Shaping a nanobody against a Sellimonas HPr protein

The surface that this nanobody covers on its target, an HPr family phosphocarrier protein from Sellimonas, takes in a strand near the N-terminus, a neighbouring helical patch and part of the C-terminal tail. All structures and outcomes described here are computational predictions, and none has been measured in the laboratory.

Target sequence: MIQLAVRFRQNEDVPKFVDIVEKLPYHADLTSGKRVVDAKSLLGVFALSKASRLKLSIYANYTDIDPSHLNCLAEFSGKKSESDRQEIA

Starting nanobody: DVQLVESGGGLVQAGGSLGLSCAASGTIPKMNGYGWYRQAPGKQREMVATSINPDRTIYADSAKGRFTISRDNAKNTVYLQMNSLKPEDTAVYYCNYFHLSSDNWLLFYWGQGTQVTVSS

Folding the sequences together gives this model.
């Protein structure tokens, strides 16, 4: 399982993020604390998009994923340590 | 952590060539990916090329046949060779690294960017 701290900097980031995740042949969730949505659902991701401590979880091994898809997620990356500290709260 | 510094940007005539470098320092994982992105004024940042060990490299359609990404592990440096440059290649070029941490977090590192300007 791969984890990414997520930050949407503009509203346009949400549909781009979903387009990238939809192309992954693996299950993926976006979470904020106890809230969980399907990361391939545009409506779900929009509903969660303004929450803090967003985490993408991809149920795959790093070496199995196309590197262009992983690198495309880079523009949505956030701070890992802040997500870790605040996830429990 | 990994720190990245791009160099090699500048002004070049259309049809010319330019080589970009991205030096990495700090703690560098053995298993990493890297890439080049660019952002033109008023446009969104776009992927130009990306690669992961071993030998899997992907280019944007706009870069295929003209640009080559490479790496020198001894120098911890990633390169982008740009040939047959066009005015539409004018942008700030960013390198990045990415890797999976020991607890399975995907981490990205970015350089500050280097300006490439292609005049007609």

Numbering is sequential along each chain, with no antibody scheme applied. At the start, the nanobody's CDR3 forms backbone hydrogen bonds with target Q3 in the strand and reaches across to the helical patch around target Y62, P67 and N71, where CDR2 and the framework join it. Every mutation is in the nanobody. Each mutant is built on and compared with the current lead, the best design so far.

We begin with L107F in CDR3, where the leucine has no lasting contact with the target. The mutant ranks better and becomes the current lead. The phenylalanine lies against K79, S81, E82 and R85 of the target's tail, while nanobody R56 and Y109 gain hydrogen bonds to the backbones of target I65 and E82, respectively. A side chain with more reach may help to engage the tail.

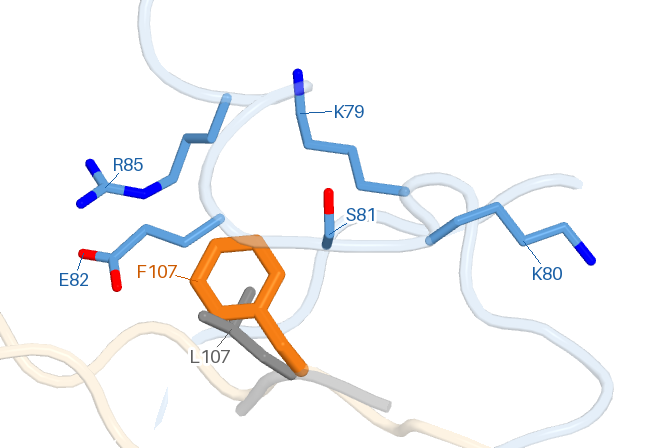
L107F beside target K79, K80, S81, E82 and R85, with the old side chain in gray, the new one in orange and target residues in blue. Here and below, any dashes link polar atoms that lie close in one sampled model; the text counts only contacts that most of the models share.

W105I replaces a CDR3 tryptophan that covers target strand residues Q3, L4, A5 and K55, along with R85. The modelled interaction gets weaker, so W105 stays. Isoleucine touches only target I88, and the backbone of nanobody D103 loses its hydrogen bond to Q3. A small branched side chain probably cannot span the strands as the broad indole ring does.

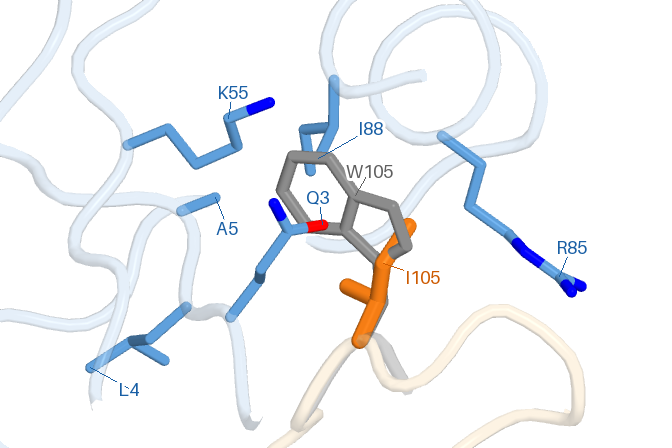
W105I with target Q3, L4, A5, K55, R85 and I88.

The next mutant combines W105N, at the same strand-covering tryptophan, with Y109R, at a CDR3 tyrosine that touches target S81 and bonds to the E82 backbone. It ranks worse and is dropped. Asparagine only grazes target Q3, arginine finds no steady partner, and nanobody D103 loses both its bond to Q3 and its salt bridge with target R85. Losing the indole is a likely contributor, although the two mutations cannot be separated here.

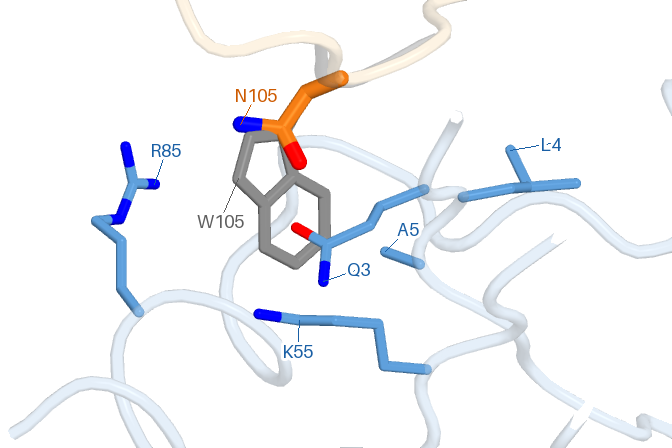
W105N with target Q3, L4, A5, K55 and R85.

F107I exchanges the ring lying along target K79, S81, E82 and R85 for a branched aliphatic group. The ranking is essentially unchanged, and the current lead keeps F107. Isoleucine contacts only E82, and the hydrogen bonds from nanobody R56 and Y109 disappear. Evidently those contacts do not by themselves explain why phenylalanine outranks leucine.

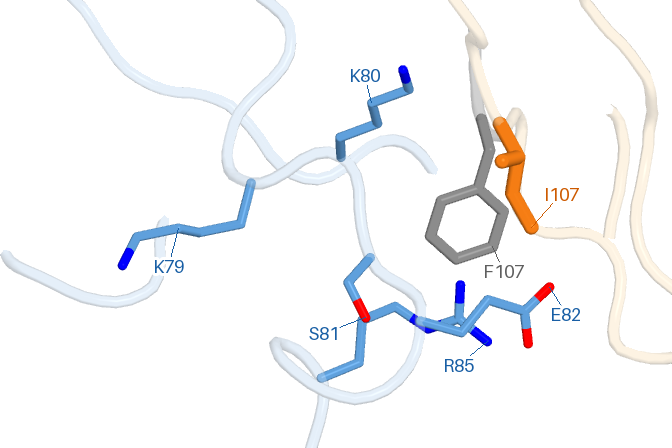
F107I next to target K79, K80, S81, E82 and R85.

In CDR2, T50K alters a threonine that sits against target P67 and S68 and hydrogen bonds to N71. The modelled interface deteriorates sharply, and the mutation is discarded. Lysine merely brushes S68 and N71. Nanobody Y37 no longer rests against N71 and N96 loses its bond to it, despite gains elsewhere that include a salt bridge from R56 to target D66. A long, charged side chain probably fits poorly in this close-set region and displaces its neighbours.

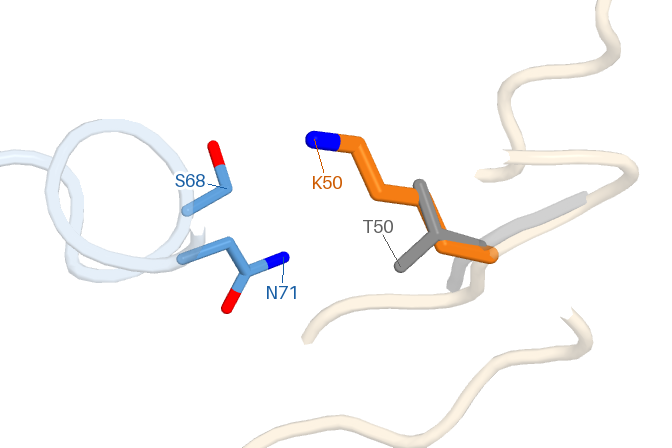
T50K near target S68 and N71, with the old binder laid onto the new pose.

Y109D puts an acid in place of the tyrosine that meets target S81 and the E82 backbone. Predicted affinity stays about level, and the current lead retains Y109. Aspartate makes only glancing contact with target K80 and S81, which suggests that the tyrosine's hold on the tail adds little in this particular design.

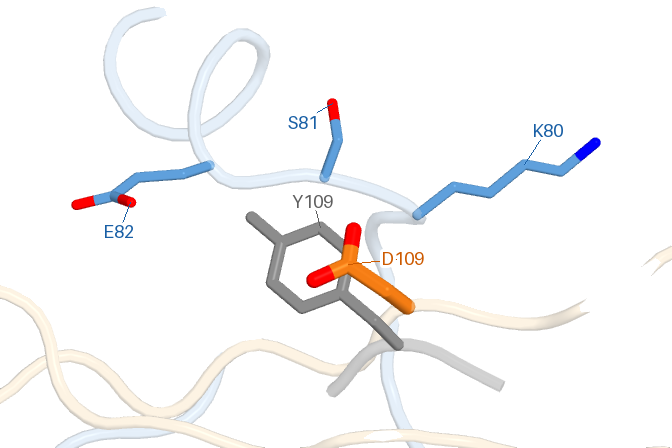
Y109D with target K80, S81 and E82.

Back in CDR2, I52W changes an isoleucine in contact with target Y62 and P67. Predicted affinity is lower, so I52 remains. Tryptophan reaches the same partners and no new ones, while nanobody T50 loses contact with target S68, and R56 and Y109 lose their bonds to the target backbone. The extra bulk may shift the binder without offering anything in return.

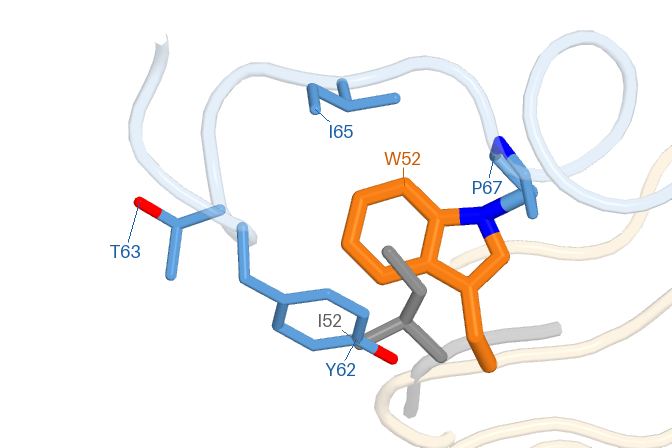
I52W among target Y62, T63, I65 and P67.

G33T and F98Q come together. The CDR1 glycine has no regular partner on the target, whereas the CDR3 phenylalanine rests against target Y62, L70 and N71. The modelled interface improves, and both mutations join F107 in the current lead. T33 hydrogen bonds to Y62 and touches target P67. Q98 also touches P67, and bonds to Y62, N71 and the P67 backbone. Nanobody F108 and W110 now meet N71 as well, though T50 loses its bond to it. The pair plausibly works by giving the polar groups of this patch partners that a phenyl ring cannot supply, but neither mutation can be credited alone.

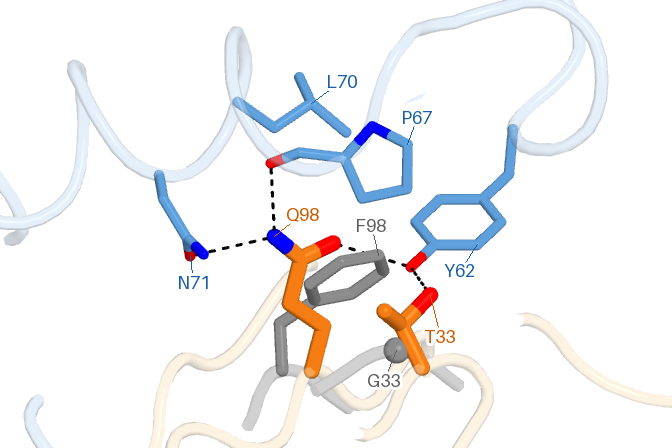
F98Q and G33T with target Y62, P67, L70 and N71.

I52P introduces proline where isoleucine now contacts only target P67. This mutant ranks far worse and is set aside. Proline still meets P67, but nanobody T33 loses it, and framework Y37 leaves target S68 and trades its hydrogen bond to the N71 side chain for one to the backbone. Because proline restricts the main chain, it may reshape CDR2 and disturb the fit nearby.

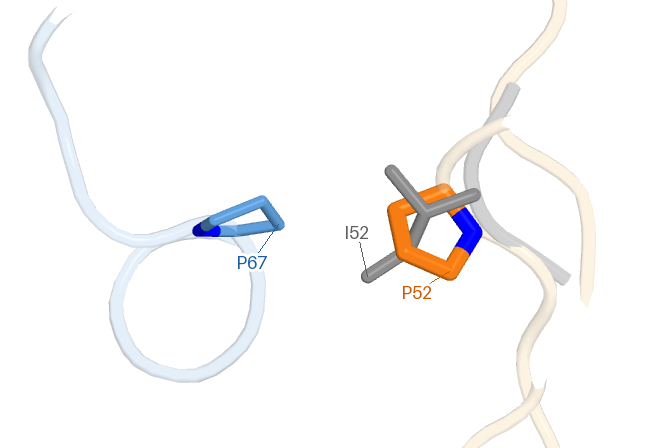
I52P beside target P67, with the old binder laid onto the new pose.

Y109D is now made in the lead carrying T33 and Q98, where the tyrosine still touches target S81 and bonds to the E82 backbone. This time the modelled interaction gets weaker, and Y109 is kept. Aspartate scarcely reaches target K80. The lost contacts are much the same as before and do not explain the different result, a reminder that a mutation's effect can depend on the rest of the design.

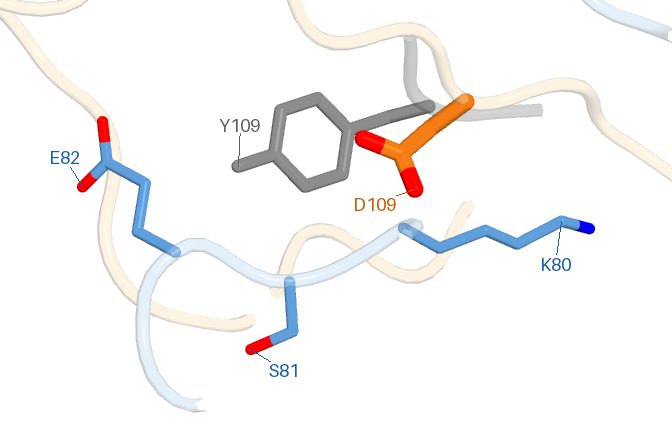
Y109D near target K80, S81 and E82.

F108Y adds a hydroxyl to a CDR3 ring nestled among target L4, L70, N71 and A74. Predicted affinity is much lower, so the phenylalanine stays. Tyrosine keeps all these partners and even bonds to the L70 backbone, while nanobody Q98 loses its packing against target P67. Such modest changes hardly account for so large a drop. One possibility is that fitting a hydroxyl into a snug, largely nonpolar site costs more than the new bond repays.

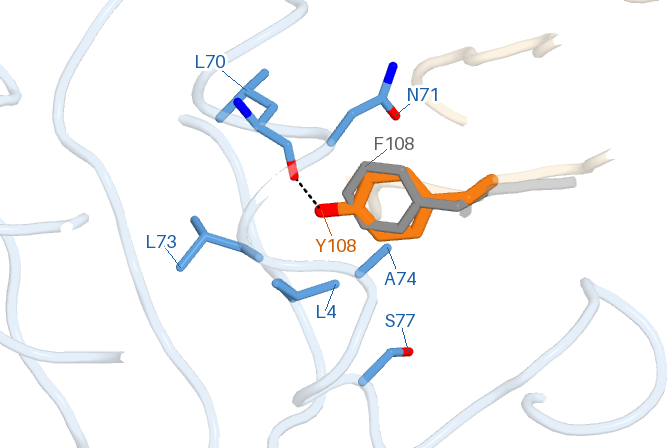
F108Y among target L4, L70, N71, L73, A74 and S77.

Another mutant pairs N32D, at a CDR1 asparagine lying against target Y62, with S101Y, at a CDR3 serine that hydrogen bonds to target R85. The modelled interface deteriorates markedly, and neither mutation is retained. Aspartate all but loses Y62. The tyrosine bonds to target E82 and lies against E82 and R85, while nanobody F107 gives up target S81 and E82 and meets K80 instead. A charge beside Y62, competition for the tail, or both could be responsible.

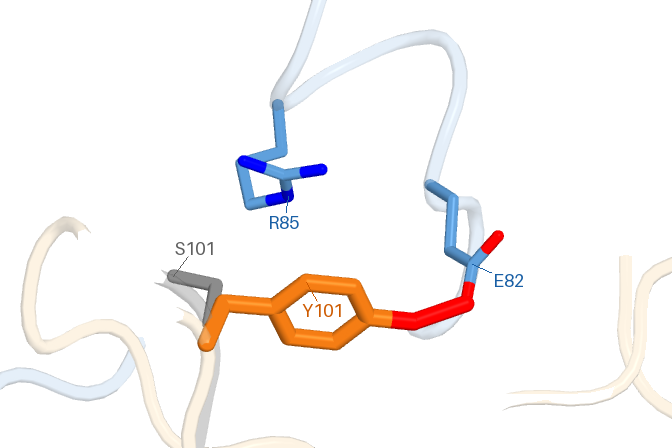
S101Y with target E82 and R85.

T33I is combined with L106T. The threonine bonds to target Y62 and touches P67, and the CDR3 leucine contacts target I2, Y62 and L70 while pairing its backbone with that of Q3. The mutant ranks much worse, leaving the current lead unchanged. The prediction cannot place this nanobody reliably, so there are no new contacts to describe. Removing a hydroxyl at one position and nonpolar surface at the other may undermine the fit around Y62, but their shares are unknown.

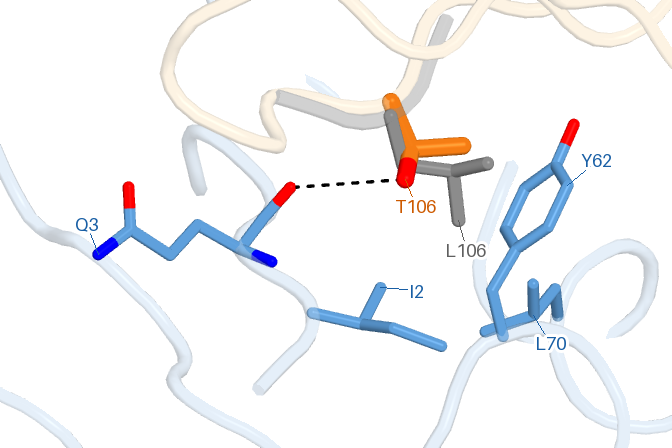
L106T with target I2, Q3, Y62 and L70.

F107L restores the starting residue where phenylalanine now touches target S81, E82 and R85. With leucine back, predicted affinity is lower, and the reversion is dropped. Leucine only skims E82, and nanobody Q98 no longer packs against target P67. This agrees with the first mutant: leucine seems a poorer match for the tail in both backgrounds.

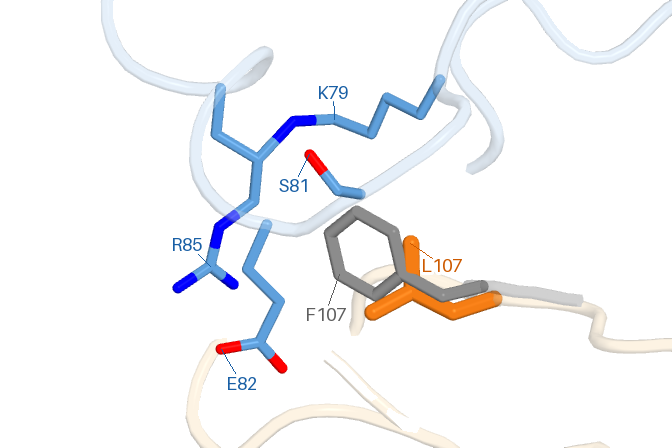
F107L beside target K79, S81, E82 and R85.

Y109T shortens the side chain that meets target S81 and bonds to the E82 backbone. The result is a weaker modelled interaction, so the tyrosine remains. Threonine makes no lasting target contact, although nanobody M31 picks up target Y62. Like aspartate, it is probably too short to take over the tyrosine's role at the tail.

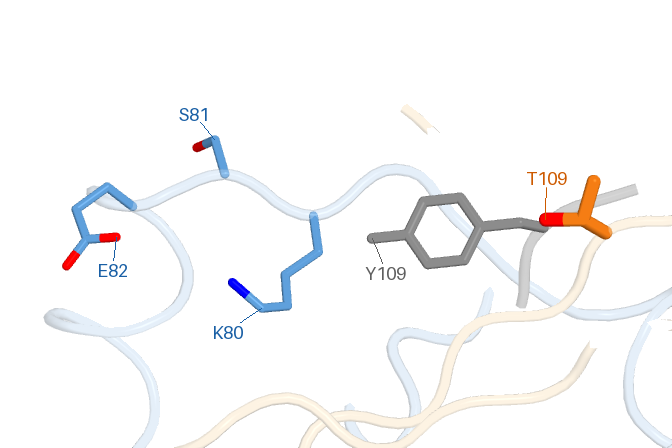
Y109T with target K80, S81 and E82.

L106Y enlarges the leucine that sits against target I2, Y62 and L70 and pairs with the Q3 backbone. It ranks worse and is not carried forward. Tyrosine preserves these contacts, and nanobody M31 again reaches Y62, but Q98 loses its hydrogen bond to Y62 and Y37 leaves target S68. The larger ring may crowd the polar network next door.

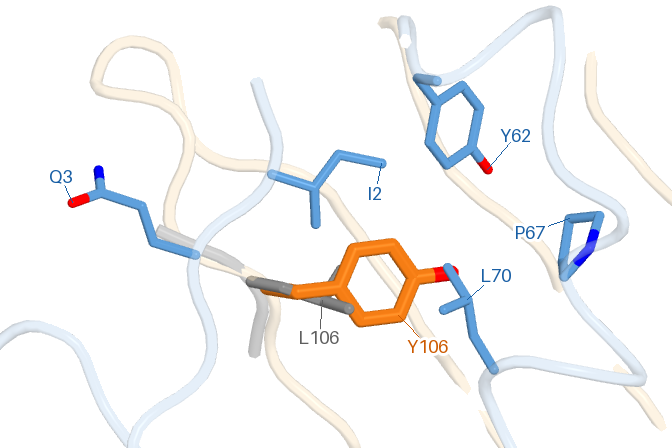
L106Y among target I2, Q3, Y62, P67 and L70.

F107R puts a positive charge in place of the ring that touches target S81, E82 and R85. The modelled interaction gets stronger, and this mutant becomes the current lead. The contacts offer no clear reason, since arginine gives up the ring's packing and sits near target K80, a like charge. Nanobody W105 does gain contact with K80, so the benefit may be indirect, perhaps through a rearranged tail.

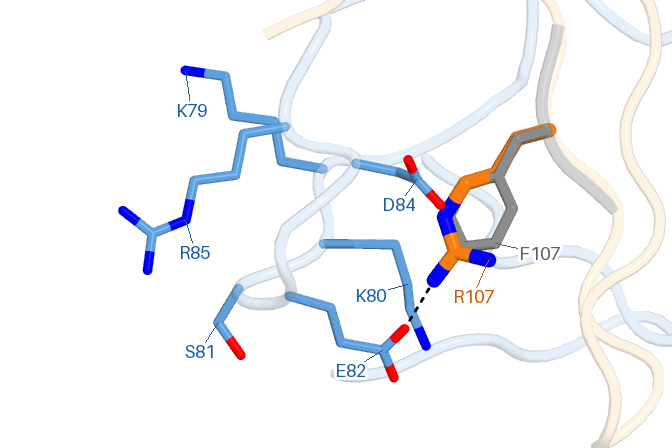
F107R with target K79, K80, S81, E82, D84 and R85.

F108L substitutes a smaller hydrophobic residue for the ring contacting target L4, L70, N71, A74 and S77. The modelled interaction becomes far weaker, and F108 is retained. Leucine holds only A74, and nanobody N32, T50 and N104 lose their contacts with target Y62, P67 and M1, respectively. Leucine probably underfills the space between strand and helix. Together with the tyrosine result, this suggests a site selective for both size and polarity.

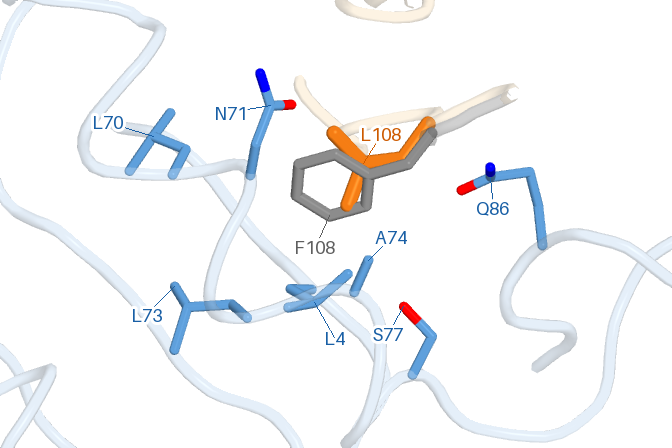
F108L among target L4, L70, N71, L73, A74, S77 and Q86.

The best design overall carries G33T, F98Q and L107R relative to the start. It ranks far better than the starting nanobody, and its interface is predicted with confidence.

Final nanobody: DVQLVESGGGLVQAGGSLGLSCAASGTIPKMNTYGWYRQAPGKQREMVATSINPDRTIYADSAKGRFTISRDNAKNTVYLQMNSLKPEDTAVYYCNYQHLSSDNWLRFYWGQGTQVTVSS

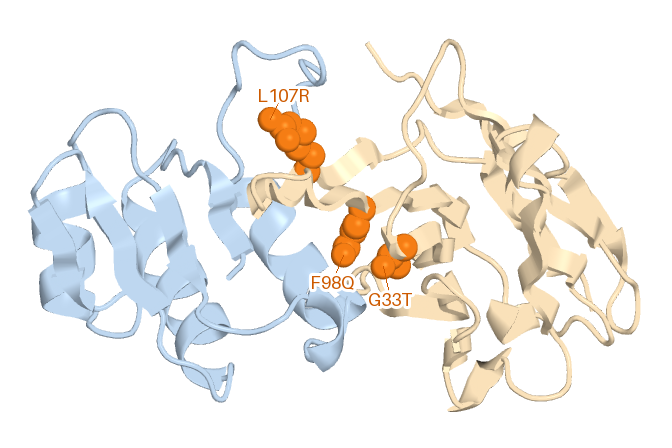
The whole final complex, with the target in pale blue, the nanobody in pale orange and the side chains that differ from the start as orange spheres.

Against this target, the predictions favor a CDR3 that pairs its backbone with target Q3 and surrounds that pairing with well-fitted hydrophobic side chains. These are a broad tryptophan at nanobody position 105 over the strands, a leucine at 106 against target I2, Y62 and L70, and a phenylalanine at 108 between strand and helix. At the helical patch they favor neutral hydrogen-bonding groups, with nanobody T33 and Q98 together addressing target Y62, P67 and N71, supported by nanobody Y37 and N96. Compact T50 and I52 complete the cover over target P67.

The preferences at the tail are less easily read. Arginine ranks best of the residues tried at nanobody position 107, for no evident reason, and tyrosine is preferred at 109 once T33 and Q98 are present. The predictions disfavor shrinking 105 or 108, adding a hydroxyl at 108, placing bulky aromatics at 52 or 106, and introducing lysine at 50 or proline at 52.